A binder for this site on magnesium-dependent phosphatase-1, from the TACK group, has to cover a chemically mixed surface. Nonpolar side chains and loop backbone lie between helices bearing charges of both signs, and any polar group that gets buried needs a partner to replace the water it loses. The structures and binding changes described here all come from computation, with nothing measured.

The target sequence: MGRLIKLIVLDVDRTIWSHQNSSDLVPPFKLLSTNLVEDRYGSKVRLNEKLREFLEFSRKKGLLLSIASWNEPENVLELLSMFSIVNYFVFPTIEPHPNKSHMIQKIISNLGEKGIRISPEEILYIDDRDIHLREVRAILGNVLFLKYGSDVKNWQEVVNVVKSMIG

The starting design, an 80-residue helical minibinder: MSELQKRLKKLFGLSDKDAKALEEYILEVIEKEREEGSSLAFVIEANLDNPAALFQLLKKWRKRNGDDDDDDDFLDYLRR

Folding the sequences together gives this model.
């Protein structure tokens, strides 16, 4: 008997897209192609391979997606808008501090206010770094975790793993 | 005027007519997603107070209407 996840919380940098620090980018941004954005100085931000397929898979399976990102919110929100993917994420939370547990707790609380209760065991947290995981588990409980770039190498592998987590 | 129409008008500088039309489009999108059993019906409805989410819907609405000569983006809008 396995747990069924209901919520997947994503980091953005080196997880959703290629760039390592969205807060370093300088607007205005230009959409060069469906999956590629450029800042004022030519720095490139590319959606990671098959990210869009993961978003559609999650939508069709009734999974909720959100964001918890240690960044200034403006660049991240603009990039999500430029890529036309912001509306896949419920209560996307981008804050300029390292406390991912607080961000994920806000997401859970906002969902609770809308009548959706999420326990820690129903959360899959995906991040390219595991530096926040101990704090997240200490505050929130036993969330599931995938280290993007290590536990999974691309978004197709994420889809494959998630299929085993939803029944 | 609904709270969503007021928010759209204030956020994007829309006329009363356009704010009403955009609200109707947003509600149509939500209902279509709900009829398909999609999680996005809930997500879009839950994010109606998020300016970036609303801006993405504004851009889709304008594109549907054939109005693609608007050079607004979310950060340009904020800087203006």
């Amino acid at each position: 008997m396995g747990r069924l996840i209901k919520l997947i919380v994503l980091d953005v940098d080196r997880t959703i897209w290629s760039h390592q620090n969205s807060s370093d980018l300088v607007p205005p941004f230009k959409l060069l192609s469906t999956n590629l954005v450029e800042d004022r100085y030519g720095s490139k931000v590319r959606l990671n391979e098959k990210l869009r397929e993961f978003l559609e898979f999650s939508r069709k399976k009734g999974l909720l997606l959100s964001i918890a990102s240690w960044n200034e919110p403006e660049n991240v929100l603009e990039l999500l808008s430029m890529f036309s993917i912001v509306n896949y994420f419920v209560f996307p939370t981008i804050e300029p501090h390292p406390n991912k547990s607080h961000m994920i707790q806000k997401i859970i609380s906002n969902l609770g206010e809308k009548g959706i209760r999420i326990s820690p065991e129903e959360i899959l947290y995906i991040d390219d770094r595991d530096i926040h995981l101990r704090e997240v588990r200490a505050i929130l409980g036993n969330v599931l975790f995938l280290k993007y770039g290590s536990d999974v190498k691309n978004w197709q592998e994420v889809v494959n793993v998630v299929k085993s987590m939803i029944g | 005027m609904s709270e969503l129409q007021k928010r759209l008008k204030k956020l994007f500088g829309l006329s009363d007519k356009d704010a009403k039309a955009l609200e109707e489009y947003i509600l149509e999108v939500i209902e279509k997603e709900r009829e398909e059993g999609s999680s996005l019906a809930f997500v879009i409805e839950a994010n109606l107070d998020n300016p970036a989410a609303l801006f993405q819907l504004l851009k889709k609405w304008r594109k549907r209407n054939g109005d693609d000569d608007d050079d607004d983006d979310f950060l340009d809008y904020l800087r203006r």

Each mutant is compared with the parent sequence, meaning the best design up to that point. Mutations are always in the binder.

F74S+L75K, in the binder's fifth helix, scores far below the parent sequence. Binder F74 lies against target E78, while L75 covers target P27, F29, E74 and E78. The mutant has no reliable pose, but swapping both nonpolar side chains for polar ones plausibly weakens this packing.

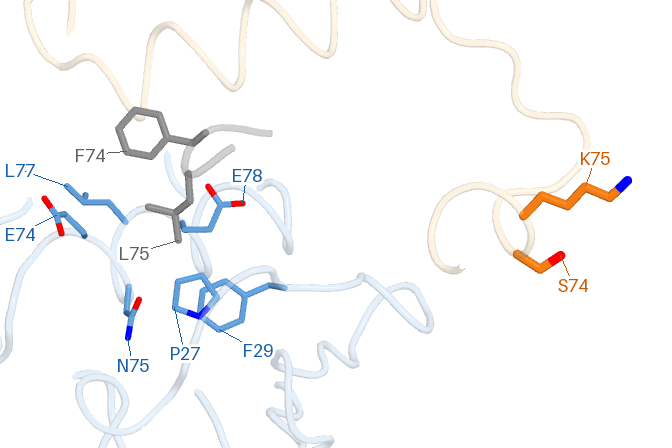
L75K and F74S laid onto the parent's pose near target P27, F29, E74 and E78, with old side chains gray, new ones orange and target residues blue. Throughout, dashed lines are the polar contacts of just the one model drawn; the description keeps to bonds found in a majority of the models.

E33R+E36D+L57A+K59Q also scores far below the parent, and cannot be placed with confidence. From the second helix, binder E33 and E36 form salt bridges with target R59, so the mutations reverse one charge and shorten the other's reach. In the fourth helix, binder K59 hydrogen-bonds to target S81 and L57 grazes target N87. Repulsion from R59 is one suspect among several.

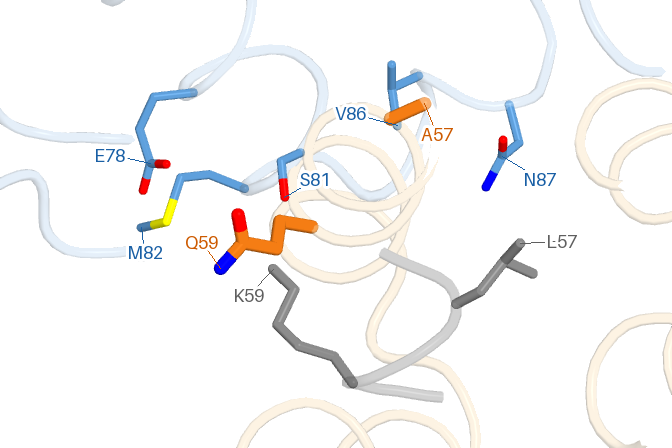
K59Q and L57A laid onto the parent's pose, beside target S81 and N87.

With N47Y+F74N, the score falls far below the parent's. Binder N47, in the third helix, hydrogen-bonds to the backbone of target F89 and F91, an arrangement that tyrosine is unlikely to reproduce. The mutant also gives up the F74 ring, and its pose is too uncertain to separate the effects.

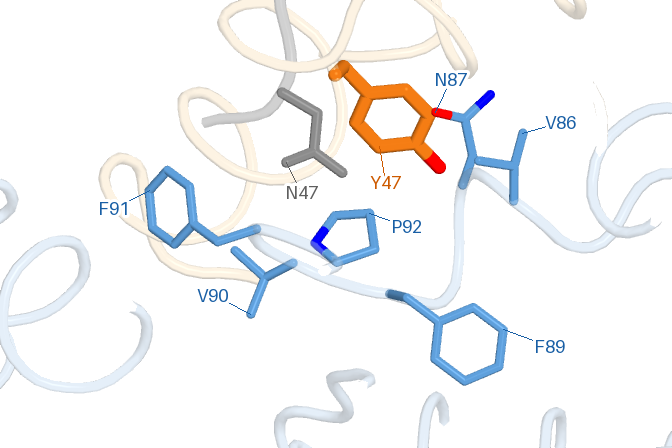
N47Y laid onto the parent's pose, near target F89, V90 and F91.

V43I+I44E, both in the third helix, scores far below the parent. Binder V43 rests on target F89 and V90, and I44 on target N87. No dependable complex emerges; the extra methyl may crowd the loop, or the glutamate may be costly to bury.

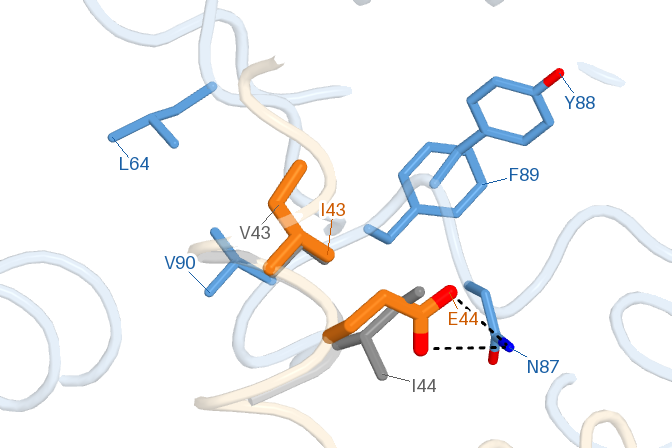
V43I and I44E with target N87, F89 and V90.

Q56D+F74I scores above the parent. In the fourth helix, binder Q56 lies along target S84, V86 and N87 and hydrogen-bonds to the backbone of I85 and V86. The shorter aspartate keeps the V86 bond and finds target S81, whose hydroxyl is a natural partner for a carboxylate. Binder I74 has no persistent contact, which suggests, without proving, that the gain comes from D56. Both mutations enter the parent sequence.

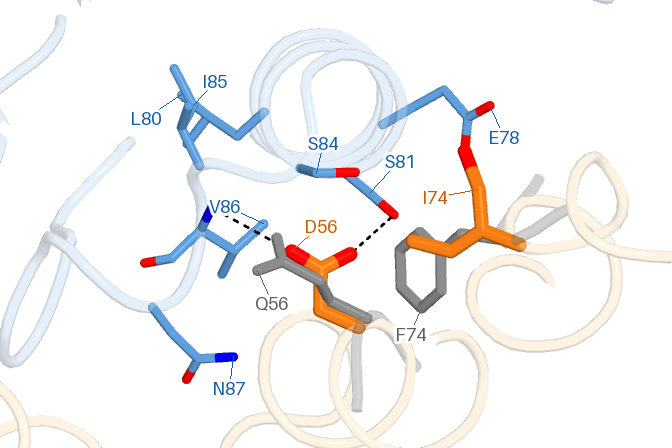
Q56D and F74I with target E78, S81, S84 and V86.

Far below this new parent scores S38T+L40Q+N47T+R79L. Binder T38, in the loop before the third helix, packs against target R59. Just inside that helix, Q40 trades leucine's packing on target Y88 for a hydrogen bond to the N87 backbone, and L79, in the fifth helix, reaches target L77 and E78. However, T47 only leans on target V90, losing asparagine's backbone hydrogen bonds, and neighboring packing loosens. The shorter side chain probably fails to anchor the helix.

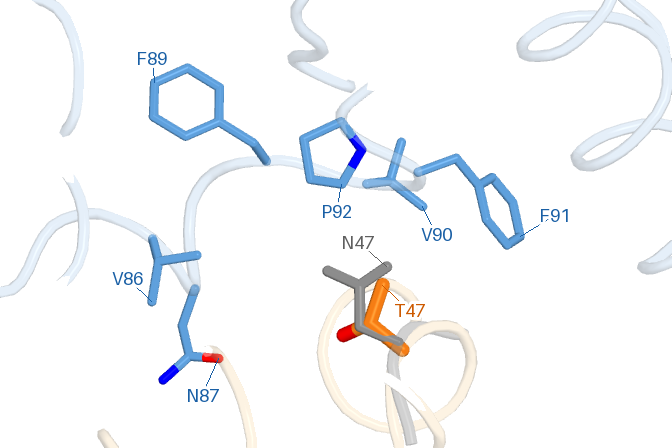
N47T with target F89, V90 and F91.

S38A+L75V scores below the parent. Binder A38 packs on target R59, but the adjacent S39 loses its backbone hydrogen bond to that residue. At position 75, leucine now only brushes target F29, and valine just as lightly brushes E78. The lost bond may account for the drop.

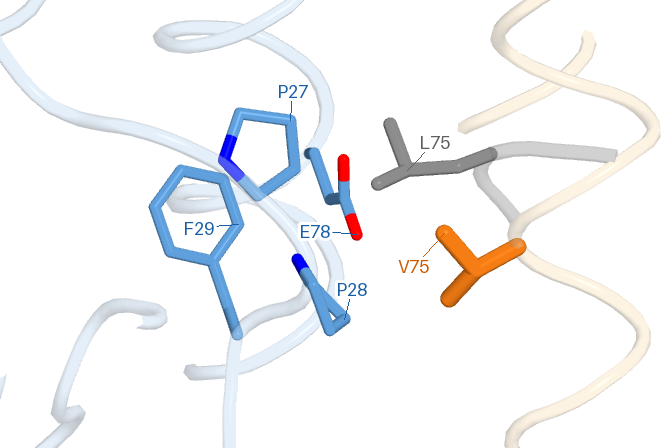
L75V with target P27, F29 and E78.

The mutant V43F+L75R scores far below the parent and yields no trustworthy pose. Arginine replaces a leucine that makes little contact, whereas phenylalanine must fit where binder V43 already meets target F89 and V90. Crowding there is a reasonable guess.

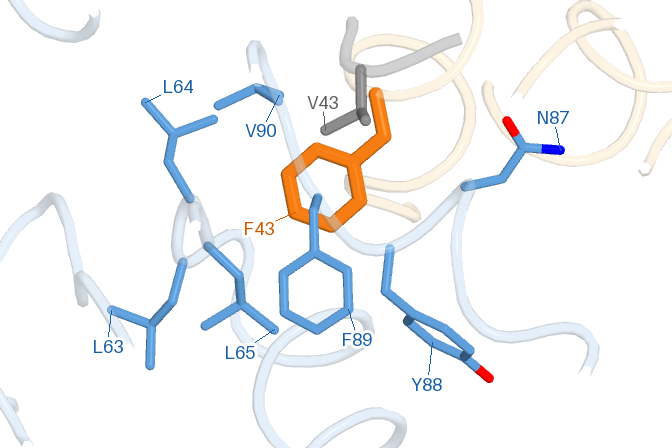
V43F with target Y88, F89 and V90.

For S39W+L40V, at the start of the third helix, the score is far below the parent's. Tryptophan spreads across target G62, L63, L64 and I116 and bonds to the G62 backbone, but the hydrogen bonds of binder S39 to the R59 and L63 backbone disappear. Valine keeps target R59 and loses Y88. The added bulk may displace the helix from its backbone partners.

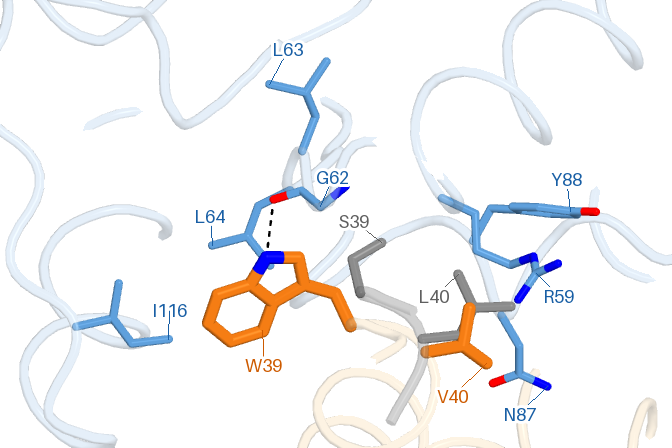
S39W and L40V with target R59, G62, L63, L64 and Y88.

S38T+L75R scores above the parent, and both mutations are carried forward. Binder T38 packs on target R59, which serine hardly reaches. Binder R75 turns a glancing contact with target F29 into packing on P27, salt bridges with E74 and E78, and a hydrogen bond to N75. A long cationic side chain suits this acidic helix, although threonine may share the credit. The result also points to V43F as the problem in V43F+L75R.

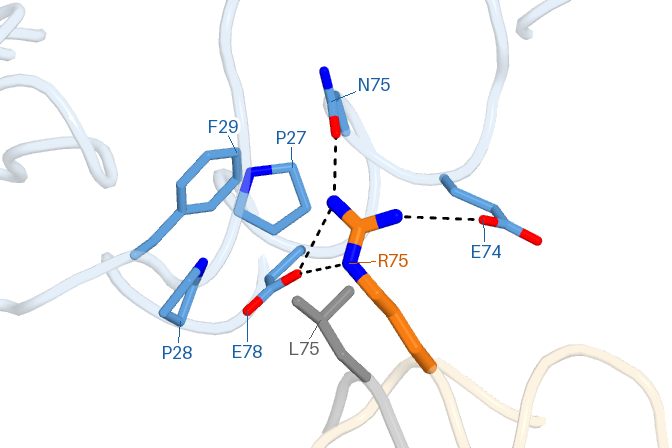
L75R with target P27, E74, N75 and E78.

L40I+N47Q+D56Y+R75K scores far below the updated parent. Binder I40 and Q47 retain the contacts of the residues they replace. Y56, however, loses the hydrogen bonds to target S81 and V86, bonding instead to the S84 backbone, and binder A53 loses its bond to target N87. Binder K75 only packs on target E78, without salt bridges. Either the disturbed fourth helix or the missing guanidinium could be responsible.

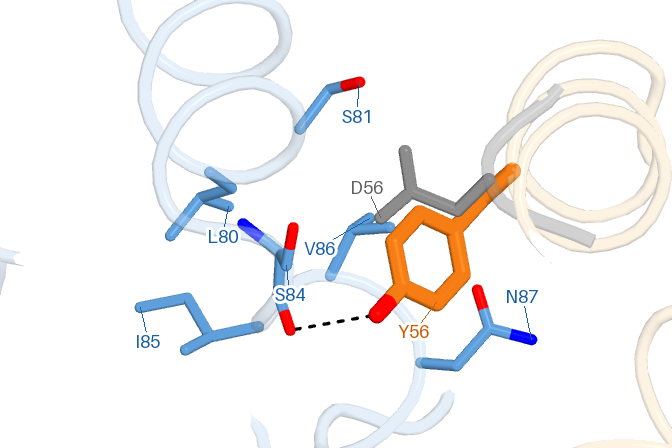
D56Y with target S81, S84, V86 and N87.

E33V+I74G drops the score far below the parent's, leaving the pose unresolved. Valine cannot keep the salt bridge from binder E33 to target R59. Glycine removes a side chain that in this parent touches target E78, and may also destabilize the fifth helix.

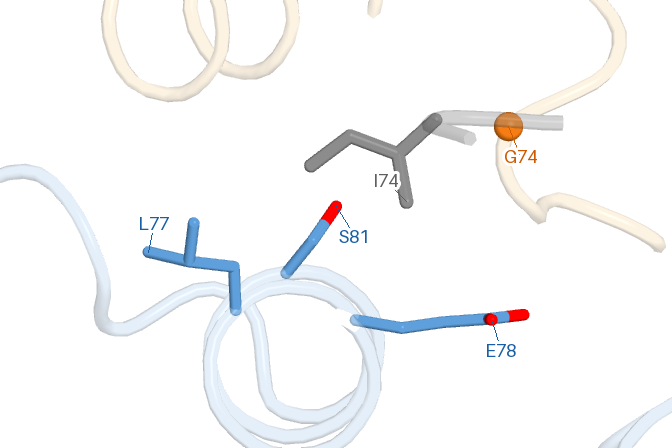
I74G laid onto the parent's pose, near target L77, E78 and S81.

S39T+L40G+K60E+I74L scores above the parent. Binder T39 keeps the backbone bond to target R59 and, though it loses serine's bond to L63, packs across G62, L63 and L64. G40 gives up target Y88 and scarcely meets R59, while binder T38 gains a hydrogen bond to R59; removing the leucine may let this turn settle differently. Binder L74 moves from target E78 to L77, a better nonpolar match. Position 60, in the binder's fourth helix, has no lasting contact before or after. No single mutation can be credited, and all pass into the parent sequence.

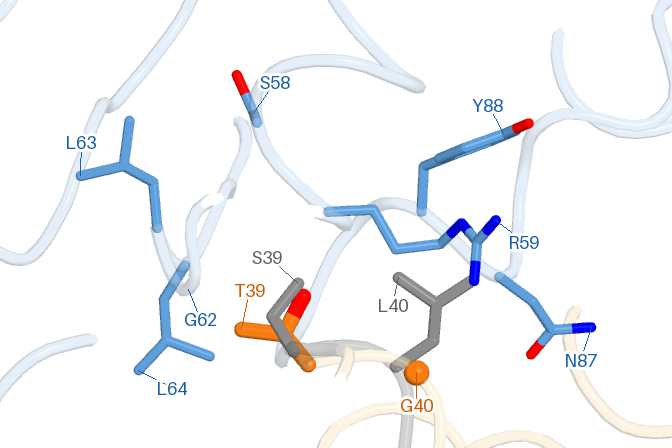
S39T and L40G with target R59, G62, L63, L64 and Y88.

Against that parent, N47R+R75L scores far below, with no convincing pose. Arginine is probably too long to copy the bonds from binder N47 to the target's F89 and F91 backbone, and leucine cannot pair with target E74 or E78. Since earlier parents dock with L75, position 47 is the likelier cause.

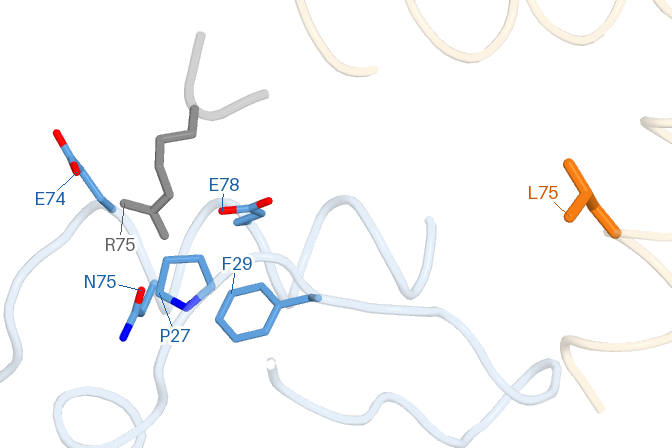
R75L laid onto the parent's pose, near target P27, E74, N75 and E78.

F55Y+R75E scores about level with the parent, which stays in place. Binder residue 55, in the fourth helix, only skims target S81 with either ring. Binder E75 still packs on target P27, but loses the salt bridges and sits near the like charge of E78. Binder F42 and V43 pick up packing on the target loop around F89, which may compensate. The contacts do not fully explain this tolerance, but the R75 salt bridges appear dispensable here.

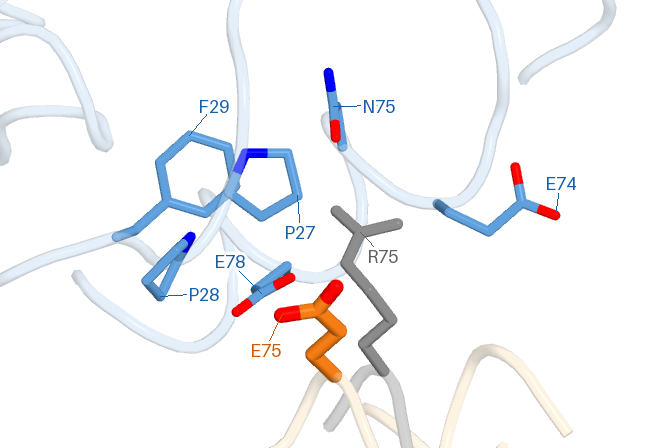
R75E with target P27, E74, N75 and E78.

V43K+R75T scores far below the parent, and its placement is uncertain. Threonine lacks arginine's reach toward the acidic helix, while lysine puts a charge where binder V43 packs on target V90. Given the tolerance of E75, burying that lysine is the more likely fault.

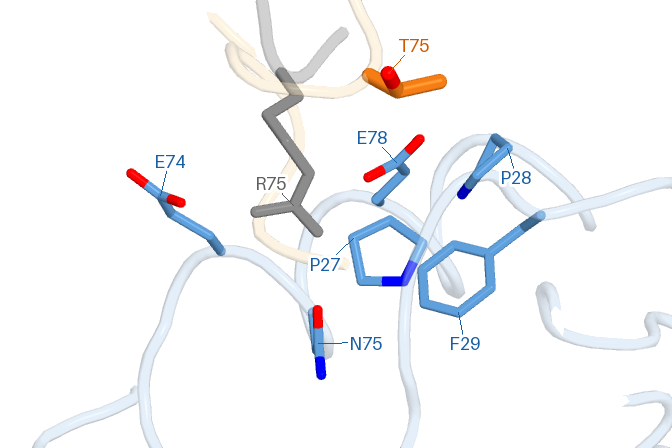
R75T laid onto the parent's pose, near target P27, E74, N75 and E78.

The best design overall carries S38T+S39T+L40G+Q56D+K60E+F74L+L75R. It scores far above the starting design, and its interface is predicted with confidence.

Its sequence: MSELQKRLKKLFGLSDKDAKALEEYILEVIEKEREEGTTGAFVIEANLDNPAALFDLLKEWRKRNGDDDDDDDLRDYLRR

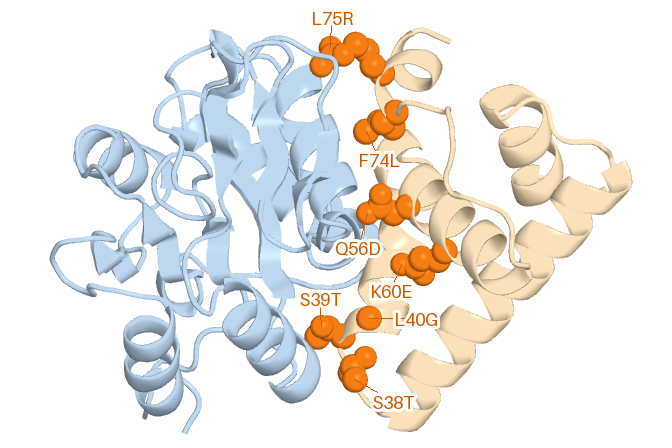
The whole final complex, with the target pale blue, the binder pale orange and side chains that differ from the start as orange spheres.

The predictions favor a binder whose third helix fits closely against the target's loops. That means F42 on target L64, L111, K114 and I116, a small nonpolar residue at 43 on V90, and an amide at 47 for the backbone of F89 and F91. Near target R59, they favor an acid at binder position 33 and compact residues at 38 to 40, with threonines leading into glycine in the best design. In the fourth helix, D56 and K59 supply hydrogen bonds to target S81. In the fifth, they favor a nonpolar residue at 74, with leucine reaching target L77, and arginine at 75 facing E74 and E78, although that charge is negotiable.

The changes to avoid, inferred from mutants that each carry several mutations, are bulk or charge at 43, large rings at 39 or 56, loss of the amide at 47 or the acid at 33, and small polar residues or glycine at 74.